# Side-chain swaps in a nanobody designed against RNA pyrophosphohydrolase

The target was RNA pyrophosphohydrolase. The site combined an exposed strand, the loop following it, and neighbouring strand and helix surfaces. All structures and binding outcomes were computed, not measured.

Target sequence: MVDSDGFRPNVGIILANAAGQVFWARRIGQNAWQFPQGGIKAQETPEEALFRELEEEVGLAPADVEVMGCTRGWLRYRLPRRLIRSRSRPVCIGQKQVWFLLRLVGEEEQVQLDRSERPEFDHWRWVDFWHPVQEVVFFKRRVYTRALQELGPLLFPDGLPRQPPVGRPRRSAPPRGCRRA

Starting nanobody sequence: QVQLVESGGGLVQAGGSLRLSCAASGRDFFILSMGWFRRAPGKEREFVATIGWINGRTFYTDSVKGRFTISRDHAKNTVSLQMNSLRPEDTAVYYCAASNLVNAGGREEDYNYWGQGTRVTVSA

This is the structural model for those sequences.
Amino acid sequence: MVDSDGFRPNVGIILANAAGQVFWARRIGQNAWQFPQGGIKAQETPEEALFRELEEEVGLAPADVEVMGCTRGWLRYRLPRRLIRSRSRPVCIGQKQVWFLLRLVGEEEQVQLDRSERPEFDHWRWVDFWHPVQEVVFFKRRVYTRALQELGPLLFPDGLPRQPPVGRPRRSAPPRGCRRA
Amino acid sequence: QVQLVESGGGLVQAGGSLRLSCAASGRDFFILSMGWFRRAPGKEREFVATIGWINGRTFYTDSVKGRFTISRDHAKNTVSLQMNSLRPEDTAVYYCAASNLVNAGGREEDYNYWGQGTRVTVSA
């Protein structure tokens, strides 16, 4: 469901543990790591999409997490021009994402990356709070930074961990274009 | 933008009851909690009650605890405040507020969206 400005609505998931580390997962068959994310279906609320994606991509039920908050509005990224499918109607030029911060309250052994028929991820690990900004594909970096800055105070009421300097942009991940839900 | 529209205000005798309602509508907004604040004549706005949209958790200021009940209706996208055993001190303009935090509390800065207010007058 691409909007009138060419953006597909999408949810992003920042899942944190008690130590303030975040869930970081590798796309199946690729050396490309990302937060869980997925498209919002036409008849879903963002919250419904959140819990559907949590189960499909991470294998966790709503009872396994505590929702702490979400970003106030959409955070947008544009696809690199070469990844845009110009023949699609409507043309998708990027995604607009609402990000949710979740705290794991269930057992981490309940994470199952192969719960769905089409798994997205083949490996996962806890990483330091700012690590994803350093490793994610370049065109998502700004959105990741903004989501972590906005939601991080919920995990760190006494102040965010120091953001390390961002290195050179990571080379592009294999192209996916706009993801379908 | 989100619009919050309050209704249900009016004049009531002390000891009486009123039910306030607030409907949220609009686009490009995300709400995880909703609540009520009030401003009495000549005073600053103060917190009354809040409810989490997903988890249903409630929190009340001490002066209304046991008399006011906040509730939500997902189907109508509304929050309500049932006010019982009203006192003249409850006279105020009541404002609906909404937040992108799951457990927004009594701090005004935690709320992103505000209604125009509905007047409640409790006569002695």
């Amino acid at each position: 469901m691409v909007d009138s400005d060419g953006f597909r609505p999408n949810v992003g998931i920042i899942l944190a543990n008690a130590a303030g580390q975040v869930f970081w997962a590798r796309r199946i068959g690729q050396n490309a790591w990302q937060f869980p994310q997925g498209g919002i279906k036409a008849q879903e609320t963002p919250e419904e999409a959140l819990f559907r994606e949590l189960e499909e991509e991470v294998g966790l039920a709503p009872a396994d997490v505590e929702v702490m908050g979400c970003t106030r509005g959409w955070l947008r990224y544009r696809l690199p021009r070469r990844l845009i499918r110009s023949r699609s109607r409507p043309v998708c030029i990027g995604q607009k994402q609402v990000w949710f911060l979740l705290r794991l309250v269930g057992e981490e052994e309940q994470v199952q990356l192969d719960r769905s028929e089409r798994p997205e991820f083949d490996h996962w690990r806890w990483v330091d709070f700012w690590h994803p900004v350093q490793e994610v594909v370049f065109f998502k970096r700004r959105v990741y930074t903004r989501a972590l800055q906005e939601l991080g105070p919920l995990l760190f009421p006494d102040g965010l961990p120091r953001q390390p300097p961002v290195g050179r942009p990571r080379r592009s991940a294999p192209p996916r274009g706009c993801r379908r839900a | 933008q989100v619009q919050l529209v309050e209704s249900g205000g009016g004049l009531v005798q002390a000891g009486g009851s009123l039910r306030l309602s607030c409907a949220a509508s609009g686009r490009d907004f995300f709400i995880l909690s909703m609540g009520w604040f009030r401003r009495a004549p000549g005073k600053e706005r103060e917190f009354v009650a809040t409810i989490g949209w997903i988890n249903g958790r409630t929190f009340y200021t001490d002066s209304v605890k046991g008399r006011f009940t906040i509730s939500r209706d997902h189907a109508k996208n509304t929050v309500s405040l049932q006010m019982n055993s009203l006192r003249p001190e409850d006279t105020a303009v009541y404002y609906c507020a909404a937040s992108n935090l799951v457990n927004a509390g009594g701090r005004e800065e935690d709320y992103n969206y505000w209604g125009q207010g509905t007047r409640v007058t409790v006569s002695a």

Numbering is sequential along each chain and follows no antibody scheme. In the starting model, the binder's CDR3 loop formed backbone hydrogen bonds with target Met68 and Cys70, while CDR1 covered a largely nonpolar patch around target Pro46, Trp74, Val98 and Phe100. Each variant altered the binder, starting from the best design so far.

## Asn112→Val

Asn112, in CDR3, rested against target Arg72. Taken alone, the valine variant was predicted to bind more tightly than the starting design, and it was carried forward. Valine kept the same partner, and may have better suited the nonpolar stem of that arginine.

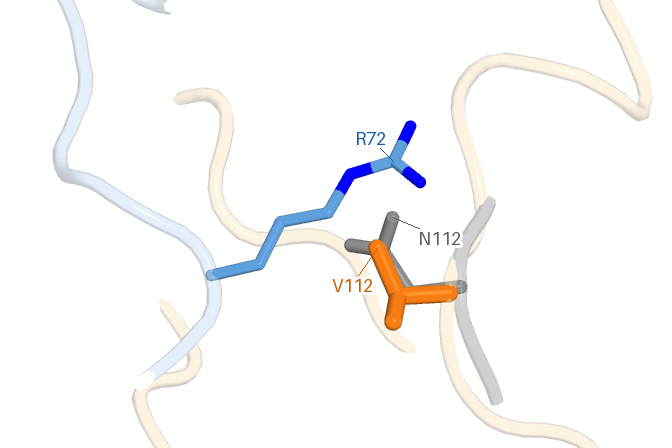
Asn112→Val beside target Arg72, with the old side chain in gray, the new in orange and the target in blue. Each close-up shows one of several predicted models, with close polar atoms joined by dashes; a bond that most other predictions lack is treated as absent in the text.

## Phe30→Pro

Phe30, in CDR1, contacted target Pro46, Arg72, Gly73, Trp74 and Val98. With proline there, predicted binding improved, and the swap was kept. Pro30 sat against target Pro46, Glu47, Cys70, Val98 and Phe100, while binder Phe29 gained target Thr71, Arg72 and Gly73. Binder Asp28 lost its hold on target Trp74, and binder Tyr113 its hydrogen bond to target Arg72. The compact, rigid ring probably reseated CDR1 well enough to offset these losses.

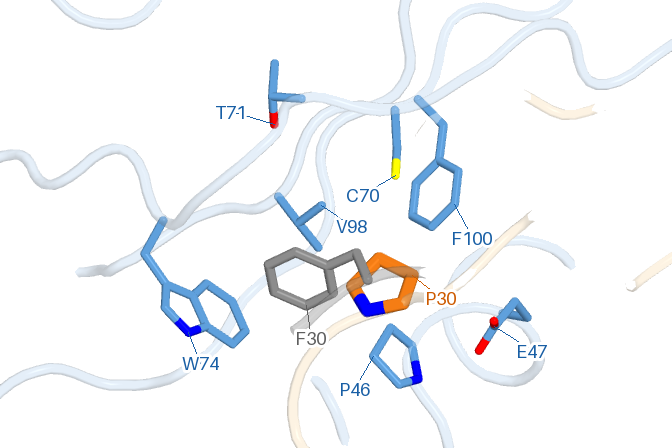
Phe30→Pro among target Pro46, Glu47, Cys70, Val98 and Phe100.

## Trp53→Lys and Asn100→Tyr

Trp53, in CDR2, grazed target Glu47. Asn100, in CDR3, hydrogen-bonded to the backbone of target Cys70 and lay against target Arg72. The pair of swaps seemed to diminish predicted affinity greatly and was discarded. The binder could not be placed reliably. Disrupted bonding at position 100 was a plausible cause, but neither swap was tested separately.

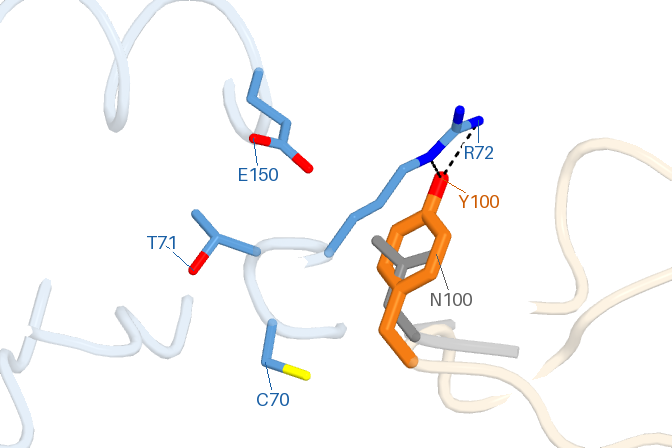
Asn100→Tyr near target Cys70, Thr71, Arg72 and Glu150.

## Pro30→Tyr

Pro30 occupied the patch formed by target Pro46, Glu47, Cys70, Val98 and Phe100. The tyrosine variant was expected to bind far less tightly than the best design so far, so proline stayed. Tyr30 shifted toward target Arg72, Gly73 and Trp74, hydrogen-bonding to the last, and binder Phe29 lost its contacts with target residues 71–73. The large ring apparently competed with its neighbour for that loop.

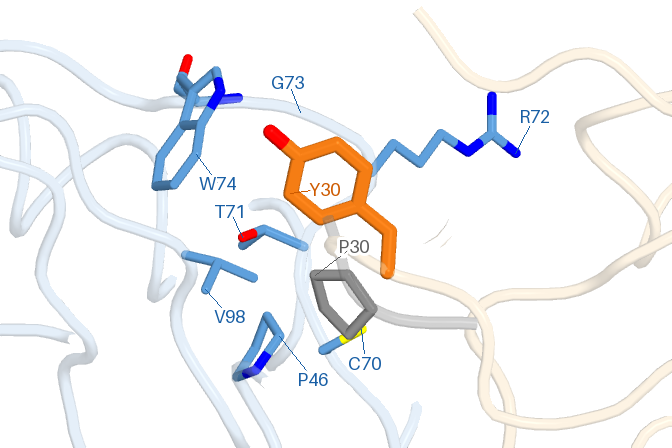
Pro30→Tyr with target Pro46, Arg72, Gly73, Trp74 and Val98.

## Asp110→Trp

Asp110, in CDR3, only brushed target Arg72. On its replacement by tryptophan, modelled binding suffered, and the swap was dropped. Trp110 found no lasting partner, although binder Arg27 gained a salt bridge to target Glu47. A large hydrophobic ring probably had nothing to bury itself against at this edge.

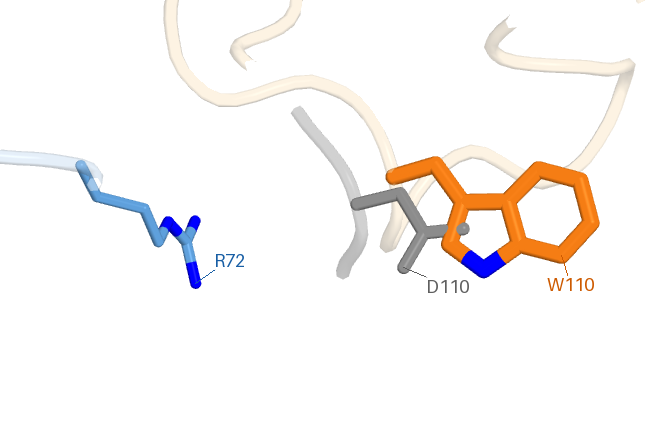
Asp110→Trp near target Arg72.

## Pro30→Gln

Glutamine replaced the proline seated between target Pro46, Cys70 and Phe100. The swap appeared to reduce predicted affinity sharply and was not kept. No dependable binding arrangement emerged. A flexible, polar side chain presumably supplied neither proline's backbone restraint nor its nonpolar fit.

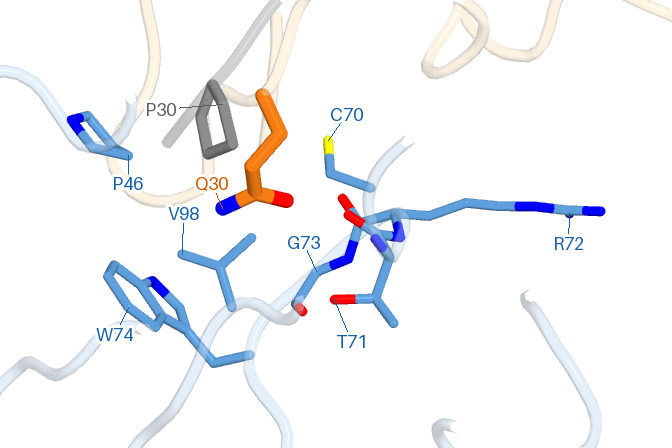
Pro30→Gln with target Pro46, Cys70, Trp74 and Val98.

## Asp28→Ser and Ile31→Phe

In CDR1, Asp28 made slight contact with target Pro46 and Trp74, and Ile31 with target Glu47. The double variant was predicted to bind about as tightly as the best design so far, which was retained. Both new residues remained peripheral, which may explain the tolerance. Binder Arg27 gained a salt bridge to target Glu47, while binder Ile54 lost contact with target Val67.

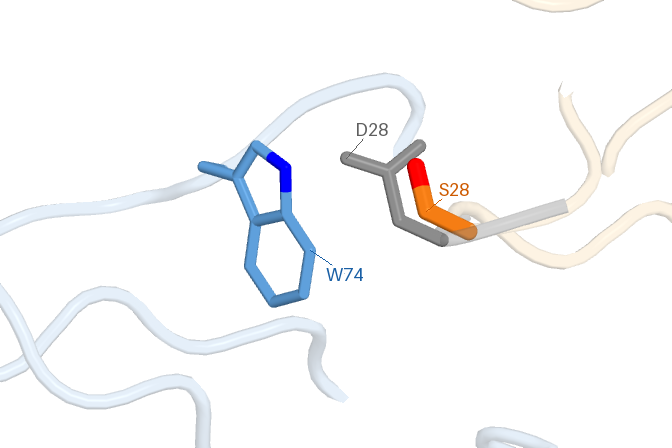
Asp28→Ser near target Trp74.

## Leu101→Arg

Leu101, in CDR3, leaned on Leu154 in a target helix. With arginine in its place, computed binding suffered badly, and leucine was retained. Arg101 still reached target Leu154, so the contacts alone did not explain the drop. Placing a charge against a hydrophobic surface may have been costly.

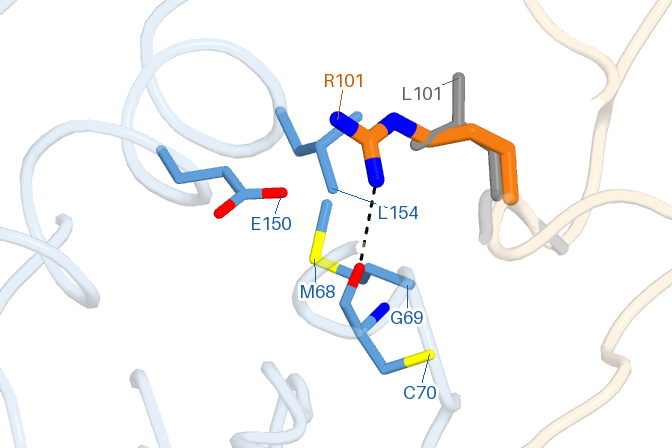
Leu101→Arg among target Met68, Gly69, Cys70, Glu150 and Leu154.

## Pro30→Arg

Pro30, whose partners included target Glu47, Val98 and Phe100, was exchanged for arginine. This seemed to weaken predicted affinity severely, and the variant was set aside. The binder's placement became uncertain. Despite the nearby glutamate, a long, charged side chain probably fitted this mostly nonpolar patch poorly.

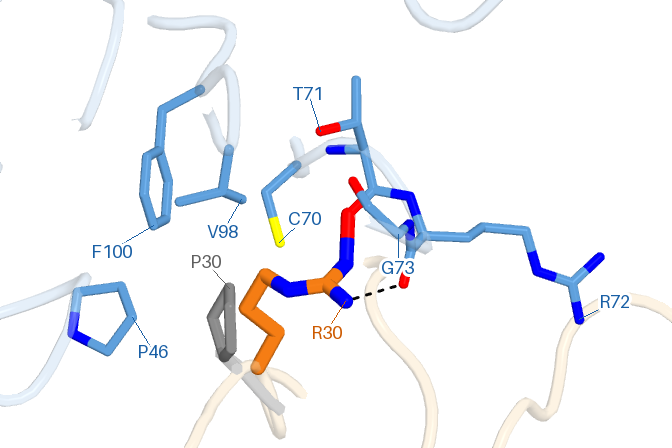
Pro30→Arg with target Pro46, Cys70, Val98 and Phe100.

## Phe29→Met

Phe29, in CDR1, lay along target residues 71–74 and Val98. The methionine variant was expected to bind more tightly, and it became the best design so far. Met29 touched only target Gly73, Trp74 and Val98. Binder Arg27 formed a salt bridge with target Glu47, and binder Ile54 lost target Val67. A flexible hydrophobic chain may have fitted more comfortably than the ring, even with fewer partners.

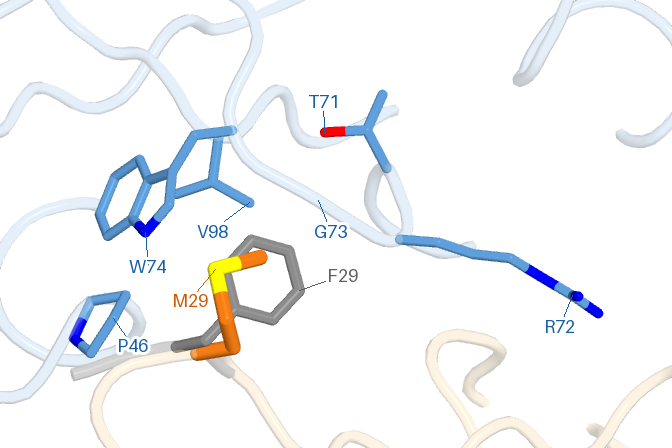
Phe29→Met beside target Thr71, Arg72, Gly73, Trp74 and Val98.

## Asp110→Asn

Asp110 still sat at the fringe of target Arg72. With asparagine there, predicted binding improved, and the swap was adopted. Asn110 remained marginal, while binder Ile54 regained target Val67. The local contacts offered no clear explanation. Since tryptophan had also removed the charge, staying small and polar may have mattered too.

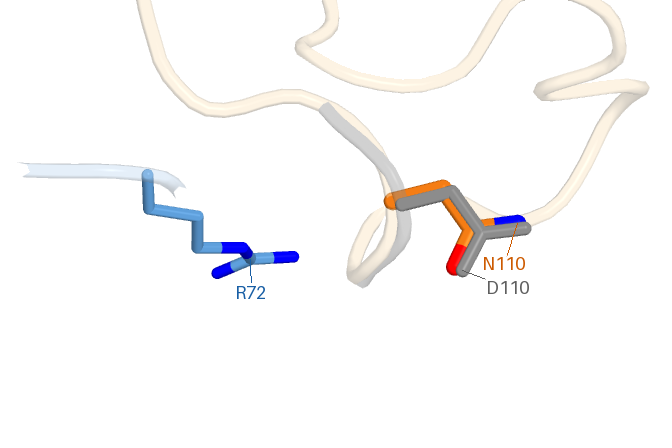
Asp110→Asn near target Arg72.

## Ile31→Val and Trp53→Leu

The backbone of Ile31 now hydrogen-bonded to target Glu47, whereas Trp53 had no stable target contact. Together, the swaps seemed to enhance predicted affinity, and both were carried forward. Val31 kept the hydrogen bond, Leu53 remained without a steady partner, and binder Leu32 gained contact with target Glu47. Smaller side chains may have let the loops settle closer, though neither swap could be credited individually.

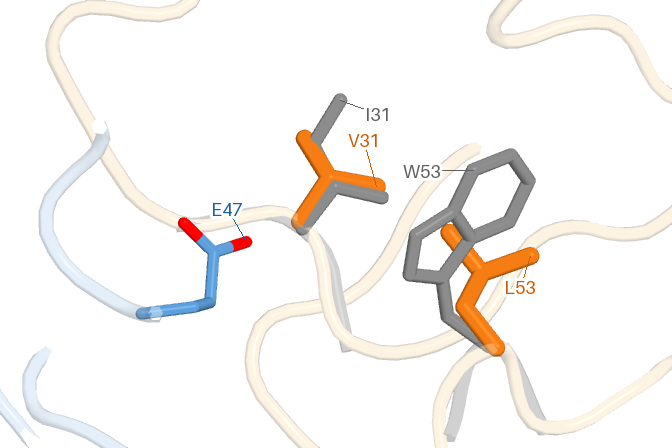
Ile31→Val and Trp53→Leu near target Glu47.

## Asn100→Gln

Asn100 bonded to the backbone of target Cys70 through both its own backbone and its side chain. Taken alone, the glutamine variant was predicted to bind far less tightly, and it was rejected. Gln100 still touched target Cys70 and Arg72 but lost both bonds, bonding instead to the backbone of target Arg72. One extra methylene apparently spoiled the alignment with the strand.

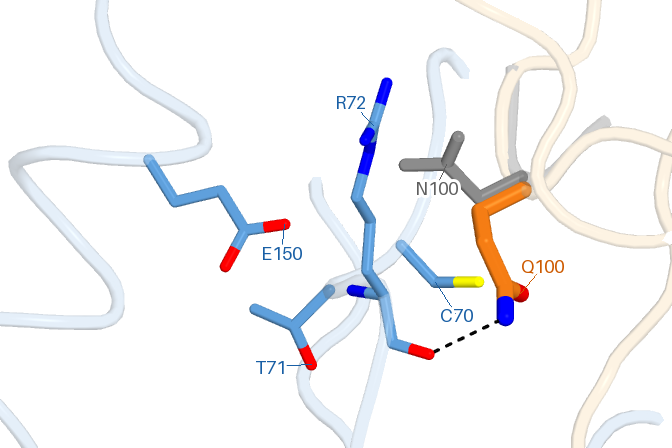
Asn100→Gln near target Cys70, Thr71, Arg72 and Glu150.

## Met29→Ser and Val102→Phe

Met29 contacted target Gly73, Trp74 and Val98. Val102, in CDR3, rested on target Val67 and Met68, pairing with the latter's backbone. Under the combined swaps, modelled binding suffered greatly, and neither was kept. Phe102 preserved valine's contacts, but Ser29 had no steady partner. Target Glu47 lost binder Arg27 and Pro30, and target Arg72 traded a hydrogen bond with binder Glu109 for one with Tyr113. Lost CDR1 packing was a likely cause, although the bulkier Phe102 could have contributed.

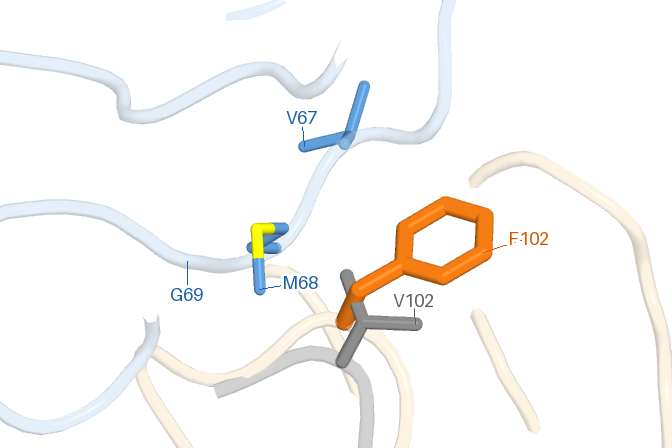
Val102→Phe beside target Val67, Met68 and Gly69.

## Met29→Phe

Met29, lying against target Gly73, Trp74 and Val98, was returned to phenylalanine. The reversal seemed to diminish predicted affinity, so methionine stayed. Phe29 kept target Gly73 and Trp74 but missed Val98, and binder Pro30 lost target Glu47. This supported the inference that a pliable chain fitted here better than a rigid ring.

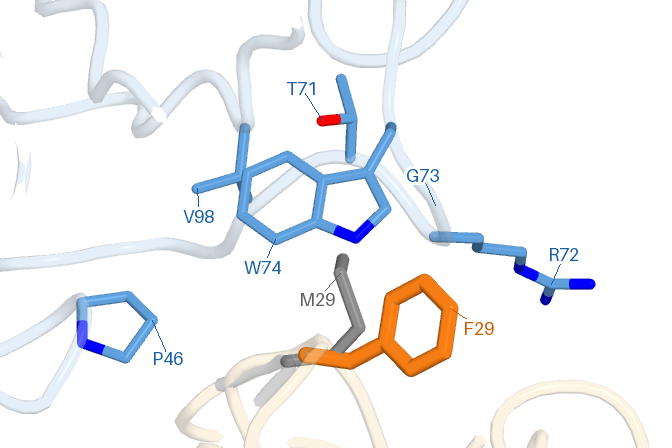
Met29→Phe beside target Gly73, Trp74 and Val98.

## Pro30→Tyr alongside Met29

Tyrosine was tried again, now next to methionine, in place of the proline contacting target Pro46, Glu47, Cys70, Val98 and Phe100. The variant was expected to bind far less tightly than the best design so far and was discarded. Tyr30 touched only target Trp74 and Val98, both of which binder Met29 lost, and binder Arg27 gave up its salt bridge. The ring again appeared to displace its neighbour.

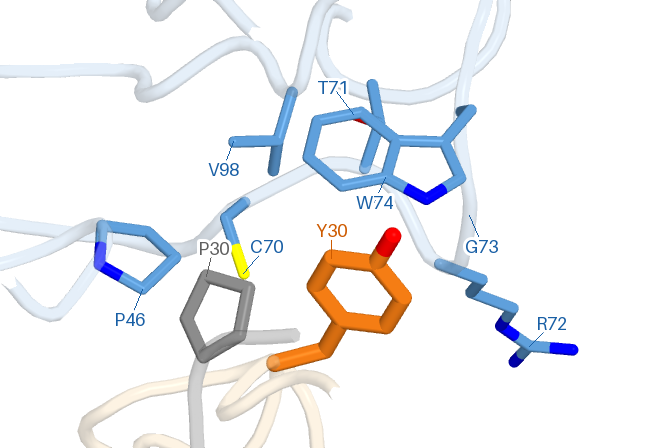
Pro30→Tyr with target Pro46, Cys70, Trp74 and Val98.

## Leu101→Asp

Leu101 supplied a nonpolar contact with target Leu154. With aspartate substituted, computed binding suffered, and leucine remained. Asp101 made no lasting contact, and binder Asn100 lost its backbone pairing with target Cys70. Binder Pro30 and Leu32 lost target Glu47 and Phe100, respectively, though binder Ile54 gained target Phe51. Together with the arginine variant, this suggested that neither charge suited the position.

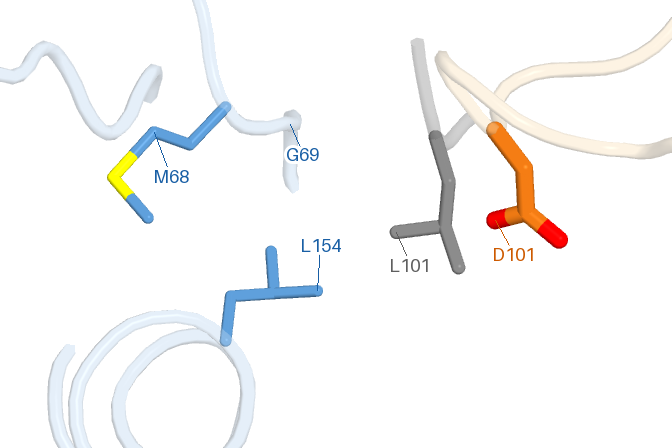
Leu101→Asp near target Met68, Gly69 and Leu154.

## Leu32→Phe

Leu32, in CDR1, nestled against target Glu47, Gly69, Cys70 and Phe100. Phenylalanine seemed to lower predicted affinity and was not adopted. Phe32 retained those partners and added target Val67, but the salt bridge from binder Arg27 to target Glu47 disappeared. The ring may have overfilled a space that leucine already fitted.

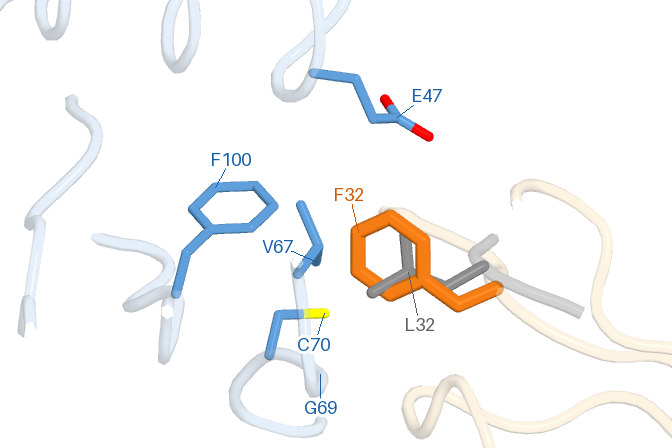
Leu32→Phe among target Glu47, Val67, Gly69, Cys70 and Phe100.

## The resulting design and the target's preferences

The best design overall combined Phe29→Met, Phe30→Pro, Ile31→Val, Trp53→Leu, Asp110→Asn and Asn112→Val. It was predicted to bind far better than the starting nanobody, and its interface was modelled with confidence.

Final nanobody sequence: QVQLVESGGGLVQAGGSLRLSCAASGRDMPVLSMGWFRRAPGKEREFVATIGLINGRTFYTDSVKGRFTISRDHAKNTVSLQMNSLRPEDTAVYYCAASNLVNAGGREENYVYWGQGTRVTVSA

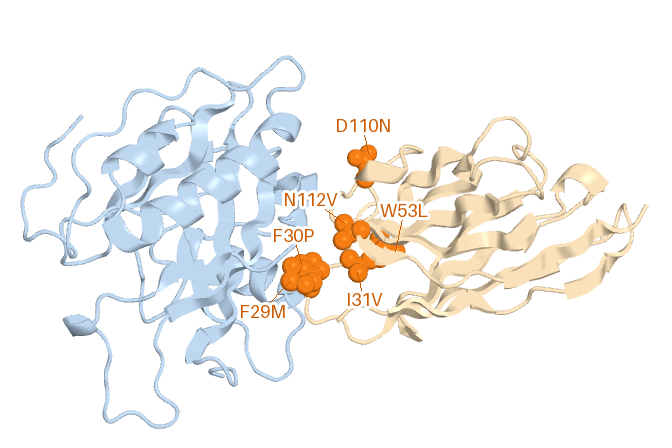
The final complex, with the target in pale blue, the binder in pale orange and side chains that differ from the start as orange spheres.

In CDR1, the predictions favored closely fitting nonpolar residues: proline at 30 against target Pro46, Cys70, Val98 and Phe100, flexible methionine at 29 against target Gly73 and Trp74, and leucine at 32 over target Gly69. Binder Arg27 and the backbone of Val31 engaged target Glu47 alongside this patch.

In CDR3, they favored backbone pairing with the target strand, through binder Asn100 at target Cys70 and binder Val102 at target Met68. Leucine was preferred at binder position 101, facing target Leu154, and valine at 112, facing target Arg72. At the binder's periphery, asparagine was favored at 110, as was the smaller pair Val31 and Leu53.

The predictions argued against large or polar replacements for binder Pro30, phenylalanine at 29 or 32, a longer side chain at 100, either charge at 101, and tryptophan at 110. At this site, fit and preserved backbone hydrogen bonds appeared to matter more than added bulk.